# Mutations at the interface of a nanobody and an HPt domain-containing protein

Target, an HPt domain-containing protein from a Chloroflexota bacterium: MYVFNISIRVLDNYILRVGILQSMDDFDVEEWAEMQTKYVTHIISEIPKIKAALNSKDYEGLRIFGHNIKGSGGMYGFDDVTDVGFKMESLAKAEDFNSLEAVVGELETIINAKNCK

Starting nanobody (VHH): QVQLVESGGGLVQAGGSLRLSCAASGNIGDLWVVGWYRQTPGSQRELVATIYGRGRRYAGNTNYVDSVKGRFTISGDNAKNTVYLQMSSLKPEDTAVYYCNLDSPSSSGSDTESYWGQGTQVTVSS

Folding the sequences together gives this model.
């Protein structure tokens, strides 16, 4: 029986609700942290493209990016990334430049804070 | 090191069904995240569904975008290193090239941090 070692939020919920814990294997914890780090690094590498999309008012590009991180953030334990994704997708559909500028700044702030470990 | 092969695309009438497969070669380990994306010409890849897997017999948490909920089902077969996307009640708006993306501890590599397949075309005629 395997314990799910996914997002911090999802991990907490699964441990509390299913009561299942894989046998002690520190390797699994390190692998999950590595996958989380790779996800954060990927989002960081996308920031220049997101800023370029904002500057060129490429709202469809921002919508798709927001859509994608809304769907993926929580899978890696980052509900705040999911929340920013939801905002970004919605505001891009509305073509709300000023609010998108603020949300891009919010994304950069939260993702950089995760990279400081 | 890891290669992904999508298959199962094709031409189908609206309301029809297709089953896409994403087969991974090599050892992907017990912990993995797979996403199915789709892309139309002139656009970026857009997420469709994700699945998180842990262990050989468990395909765990799934997530779907609103436009496919209730119509598409993502599942995994860890013994075959394969993830499936069962698509039903297909609409012309589902027409796209479908790609799978795999992330796992053994997927370290280039700047992309993950592996992509070559894509499989799905065309839904009205």

The site lay on target helices, with acidic Asp28 and Glu31 near a patch formed by Trp32, Met35, Met75 and Tyr76. The nanobody's CDR loops covered this region and target Lys38, while its framework met the target between Arg63 and Gly71. Residues were numbered sequentially along each chain, without an antibody numbering scheme.

All structures and binding effects came from computation rather than experiment. Each trial added mutations to the reference, meaning the best design up to that point, and was compared with it.

## The loops around target Trp32 and Met35

Trial 1, W32Y with V33I, was computed to be unfavorable. Nanobody Trp32 had only grazed target Met35, whereas Val33 had rested against Met35 and Tyr76. The variant could not be placed reliably on the target, so the effects of a smaller ring and a longer aliphatic side chain remained unresolved.

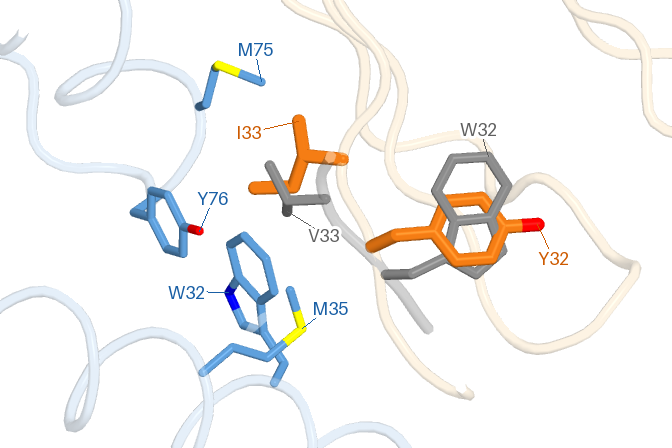
V33I and W32Y near target Trp32, Met35, Met75 and Tyr76, with old side chains gray, new ones orange and target residues blue. Throughout, dashed lines are the polar contacts of just the one model drawn; the discussion ignores those that don't recur across predictions.

In trial 2, L31P and T50N came out behind in the prediction. Leu31 had lain against target Glu31, Trp32 and Met35, and Thr50 against Met75. No dependable complex emerged; proline may have constrained CDR1, or asparagine may have been too polar beside methionine.

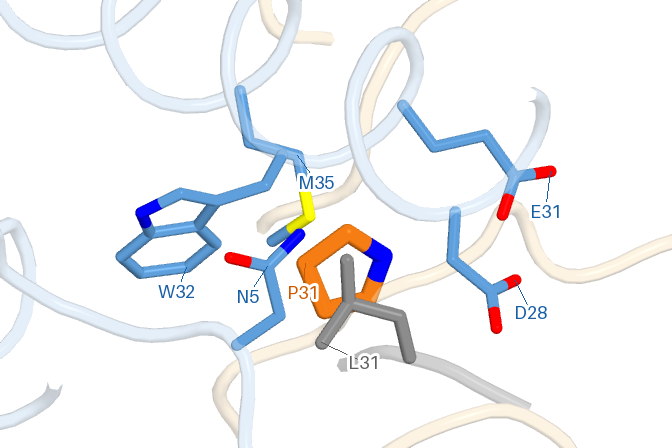
L31P overlaid on the earlier pose, near target Glu31, Trp32 and Met35.

The R56K and P105I variant of trial 3 was expected to be a weaker binder. Arg56 had no persistent target contact, but Pro105 had touched target Glu31 and Met35. The new arrangement was uncertain, though losing proline's ring could have loosened CDR3.

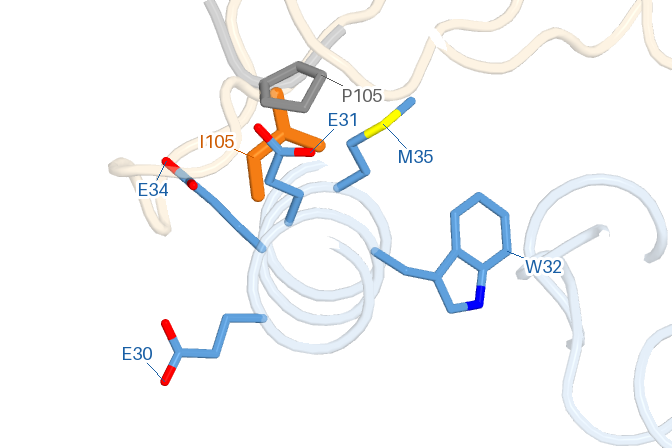
P105I overlaid on the earlier pose, near target Glu31 and Met35.

Trial 4 combined W32M, I51Y, G55L and D103I and was predicted to be damaging. The first three positions had contributed little or no contact. Asp103, however, had touched target Met35, formed a salt bridge with Lys38 and hydrogen-bonded to Tyr76. Isoleucine could supply neither polar bond, a possible cause, but the complex was too uncertain to interpret.

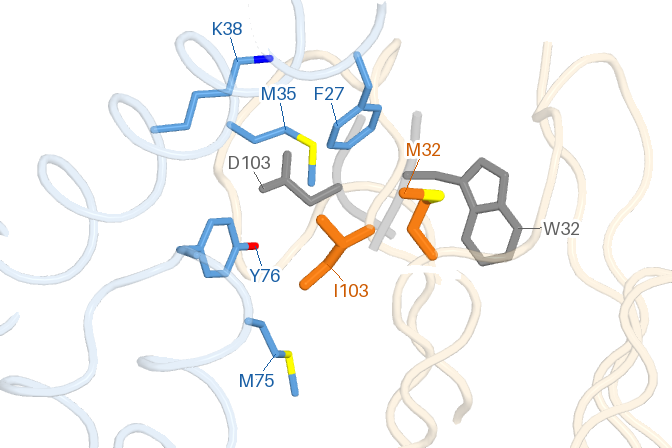
D103I and W32M near target Met35, Lys38 and Tyr76.

L31F, V33G, R54N and Y58R came out behind in the prediction for trial 5, without a well-defined placement. Besides enlarging residue 31 and changing the noncontacting Tyr58, they removed Val33's side chain and the charge that had paired Arg54 with target Asp28. Either loss might have mattered.

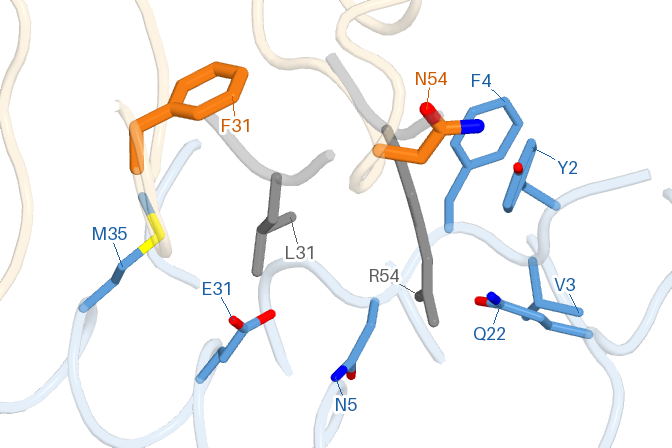
R54N and L31F overlaid on the earlier pose, with target Asn5, Gln22, Glu31 and Met35 drawn.

In trial 6, L31R with Y52K was computed to be strongly favorable and became the reference. Arg31 kept only target Trp32 of leucine's former partners. Lys52 left tyrosine's position against Trp32 to lie along target Met75 and hydrogen-bond to its backbone. Long, positive side chains plausibly suited a hydrophobic patch with acidic neighbors, although neither was tested alone. The gain came even though Asp103 lost its salt bridge to target Lys38.

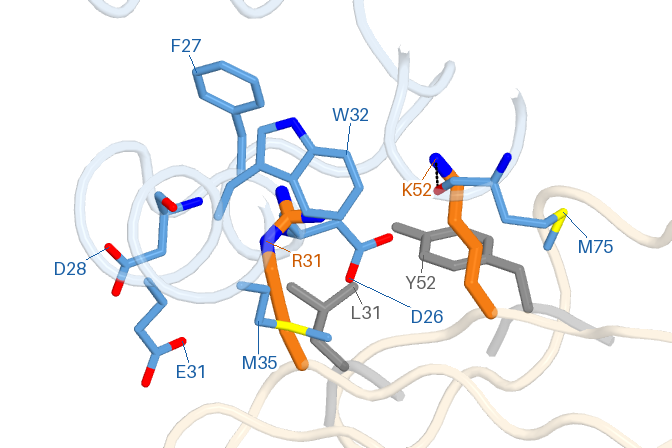
L31R and Y52K near target Asp28, Glu31, Trp32, Met35 and Met75.

Trial 7, R31K with S104Q, was expected to give a much weaker binder. Arg31 had leaned on target Trp32, and Ser104's backbone had bonded to Lys38. With no trustworthy pose, the cause remained unclear, but preserving the charge at 31 did not protect this pair of mutations.

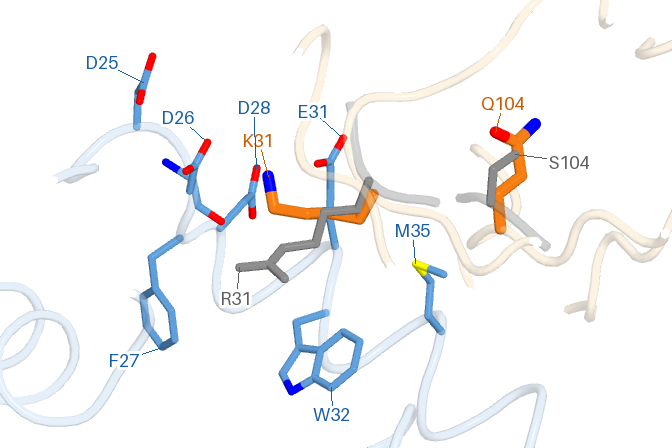
R31K and S104Q overlaid on the earlier pose, with target Asp28, Glu31 and Trp32 drawn.

V33I and S107G were predicted to be advantageous in trial 8 and were carried forward. Ile33 retained valine's contacts with target Met35 and Tyr76 and also reached Trp32, suggesting that it filled the patch better. Gly107 formed a backbone hydrogen bond to target Lys38, which serine had only brushed. Asp103 regained its salt bridge, and nanobody Asn63 met target Met75. V33I had also appeared in trial 1, so that setback could have reflected W32Y or the different background.

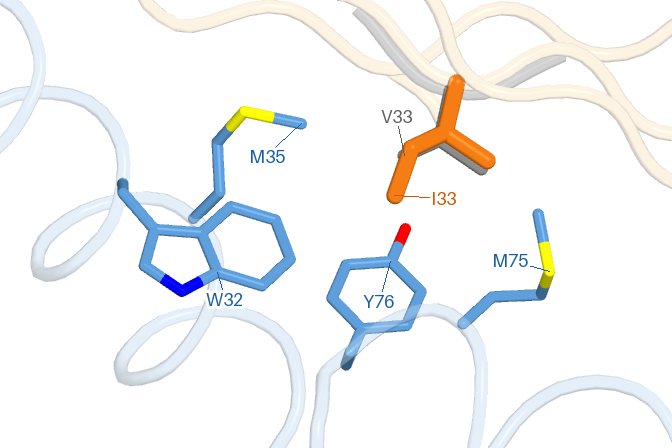
V33I among target Trp32, Met35, Met75 and Tyr76.

## The flanks at target Asp28 and Lys38 to His42

Trial 9 introduced G55R, R56S, S104T and E113Y; the variant was expected to be a much stronger binder and became the reference. Positions 55 and 113 had made no lasting contact. Now Arg55 formed a salt bridge with target Asp28, which Arg54 released, and Tyr113 rested against target His42. Ser56 stayed off the target, and Thr104 preserved the backbone bond to Lys38. The unchanged Thr112 also settled against target Tyr39 and hydrogen-bonded to the backbones of Lys38 and Tyr39. This broader CDR3 footprint may have explained much of the gain, though no mutation was isolated.

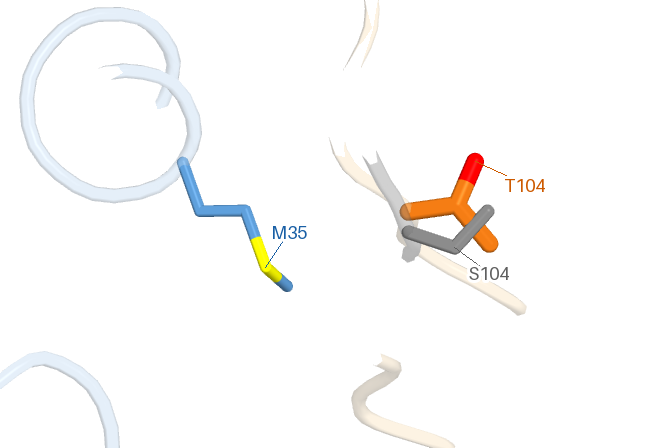
S104T near target Met35.

In trial 10, R31Y, I33L, S106Y and G107N were computed to be strongly unfavorable. In the reference, Arg31 now touched target Asp28 and Glu31 and formed a salt bridge with Asp28, which tyrosine could not replace. Leucine altered the branching of residue 33 over the hydrophobic patch, while 106 and 107 had only skimmed target Glu34 or Lys38. No reliable complex was available to separate these changes.

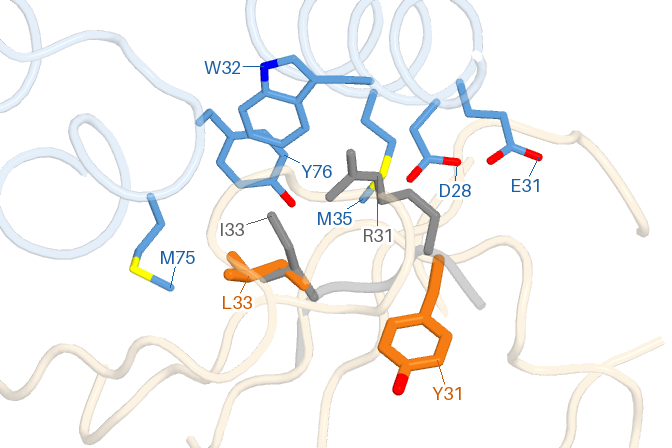
I33L and R31Y overlaid on the earlier pose, near target Asp28, Trp32, Met35 and Tyr76.

T104F with G107R came out behind in the prediction for trial 11. Phe104 kept the backbone bond to target Lys38 without adding a contact, and Arg107 found no stable partner. Nanobody Glu46 shifted from target Ile64 to His67, Asn63 left Met75, and Asp66 lost a salt bridge with target Lys70. The added bulk may therefore have disturbed the framework's seating.

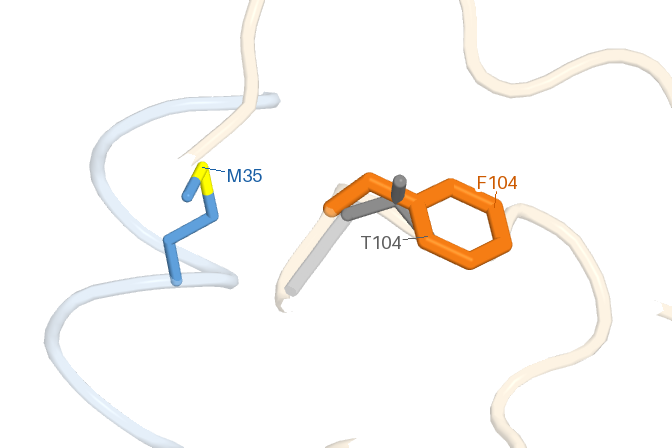
T104F near target Met35.

Trial 12, R31T with K52R, was predicted to be tolerated, with no clear change, and was not retained. Thr31 gave up the salt bridge to target Asp28 but hydrogen-bonded to Glu31 and touched Trp32. Arg52 lost the bond to the target Met75 backbone, kept a contact with Trp32 and reached Phe27, while Ile33 picked up Met75. The new contacts apparently offset the lost ones.

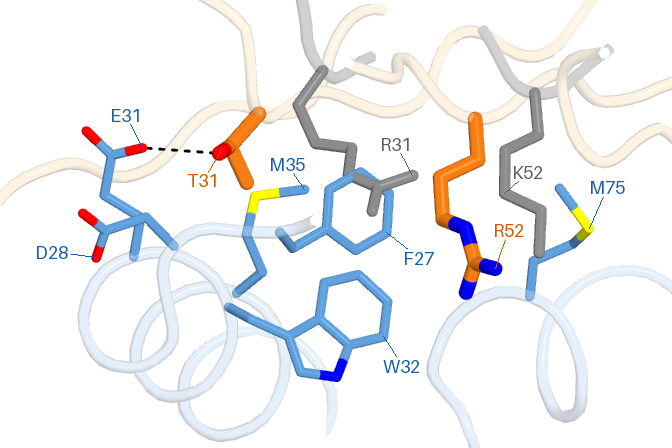
R31T and K52R near target Phe27, Asp28, Glu31, Trp32 and Met75.

R31Q and S110F were predicted to be highly damaging in trial 13. Gln31 exchanged the salt bridge with target Asp28 for a hydrogen bond to its backbone. Ser110 had scarcely met target Lys38; Phe110 reached His42, but Thr112 lost its hold on Lys38 and Tyr39. Because trial 12 had tolerated an uncharged residue at 31, displacement of Thr112 seemed the likelier cause.

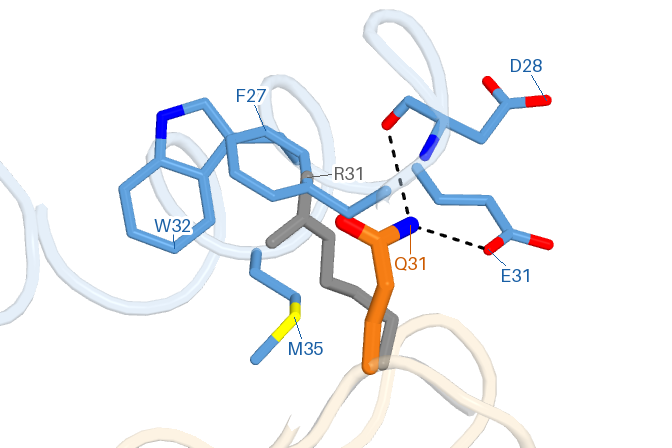
R31Q near target Asp28, Glu31 and Trp32.

## CDR3 along the target helix bearing Lys38

Trial 14 combined I51W, R55Y, D103V and T112E and came out far behind in the prediction. It enlarged a residue marginally touching target Met75, removed the charges paired with Asp28 and Lys38, and replaced the threonine bonded to the target backbone. Any of these might have contributed, as the variant's placement was unresolved.

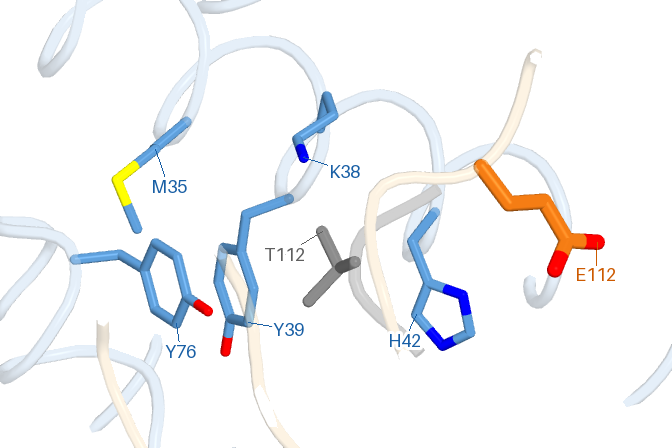
T112E overlaid on the earlier pose, near target Lys38, Tyr39 and His42.

D103A with S106R, in trial 15, was expected to yield a weaker binder. Ala103 touched target Tyr76 but lost aspartate's hydrogen bond to it, the Lys38 salt bridge and the Met35 contact. Arg106, replacing a peripheral serine, paired with target Glu31. However, nanobody Asp30 also approached Glu31, gaining a backbone hydrogen bond but bringing like charges together. Ile33 traded target Trp32 for Met75, and the Asp66 salt bridge broke. The new ion pair evidently did not compensate.

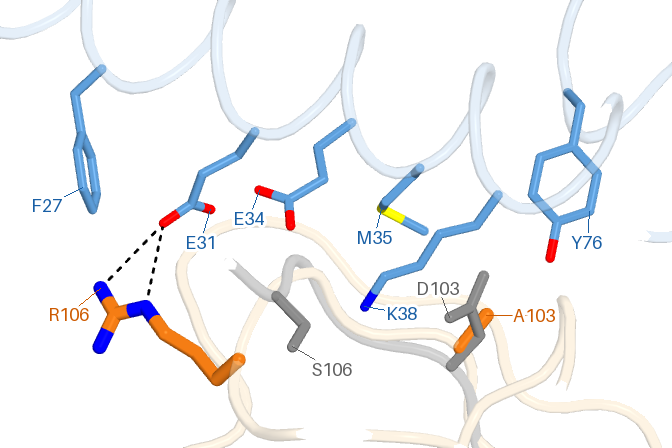
D103A and S106R near target Glu31, Glu34, Met35, Lys38 and Tyr76.

In trial 16, G107K and D111Y were computed to be unfavorable. Lys107 formed a salt bridge with target Glu31, while Tyr111, like aspartate, stayed at the fringe of Lys38 and His42. Lys52 gained a salt bridge to target Asp25, but Arg31 lost its own to Asp28, Ile33 left Trp32, and Glu46 moved from Ile64 to His67. The added charge pairs seemed to come at the expense of the existing fit.

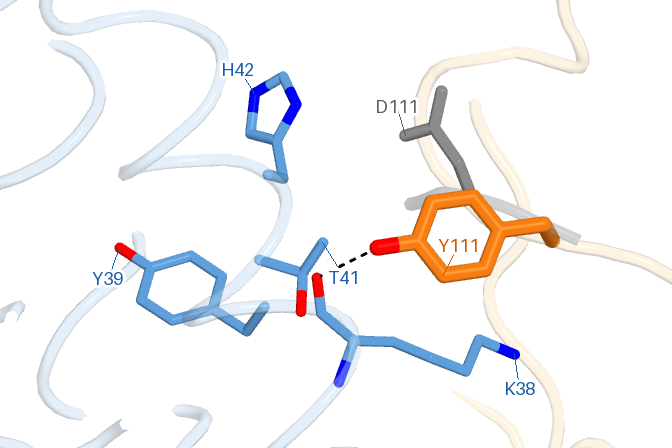
D111Y near target Lys38, Tyr39 and His42.

The trial 17 variant, carrying R31T, D103M, P105D and D111L, was expected to be a far weaker binder and had no credible pose. R31T had been tolerated alongside K52R, and Asp111 had made little contact. Suspicion thus fell on losing Asp103's polar bonds and on placing an acid where Pro105 had met target Glu31 and Met35.

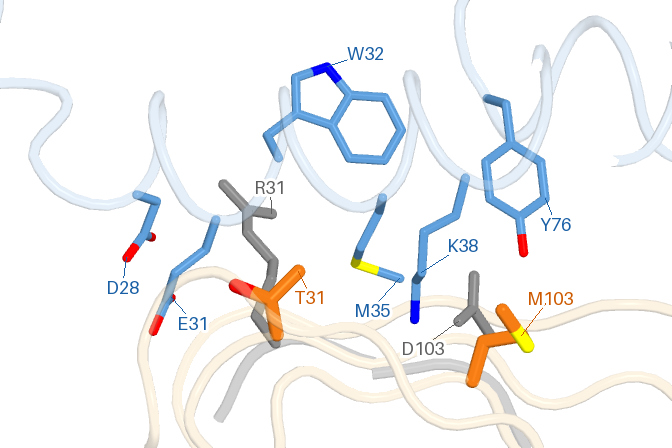
D103M and R31T overlaid on the earlier pose, near target Asp28, Glu31, Lys38 and Tyr76.

## Preferences of the site

The best design came from trial 9 and carried L31R, V33I, Y52K, G55R, R56S, S104T, S107G and E113Y. It was expected to be a much stronger binder than the starting nanobody, and its interface was modelled with confidence.

Final sequence: QVQLVESGGGLVQAGGSLRLSCAASGNIGDRWIVGWYRQTPGSQRELVATIKGRRSRYAGNTNYVDSVKGRFTISGDNAKNTVYLQMSSLKPEDTAVYYCNLDTPSGSGSDTYSYWGQGTQVTVSS

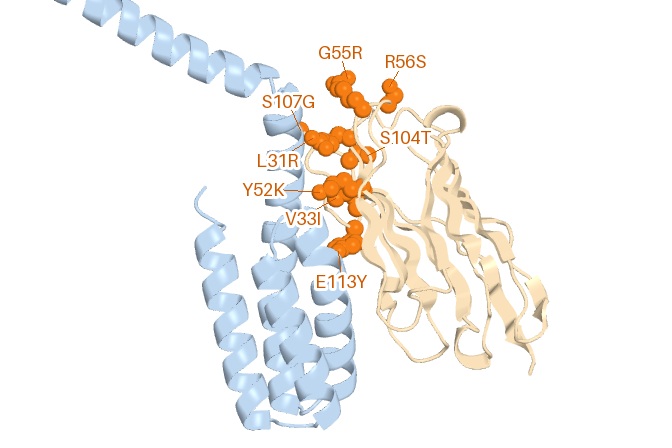
The final complex, with the target pale blue, the nanobody pale orange and side chains differing from the start as orange spheres.

The predictions favored hydrophobic cover of target Trp32, Met35, Met75 and Tyr76, centered on nanobody Ile33. Around it they favored long basic side chains: Arg31 and Arg55 toward target Asp28, and Lys52 toward the Met75 backbone, although Thr31 with Arg52 served about equally well. In CDR3 they favored an acid at 103 for target Lys38 and Tyr76, proline at 105, a small hydrogen-bonding threonine at 112 and an aromatic ring at 113 against His42. Framework residues 44 to 47, 63, 65 and 66, never mutated, held the other side of the site.

The changes to avoid were replacing Asp103 with a nonpolar residue, enlarging Gly107, and adding CDR3 bulk that unseated Thr112 or the framework. Extra salt bridges to target Glu31 brought no predicted benefit when established contacts were lost. Because mutations were always tested in combination, these preferences at individual positions remained inferences.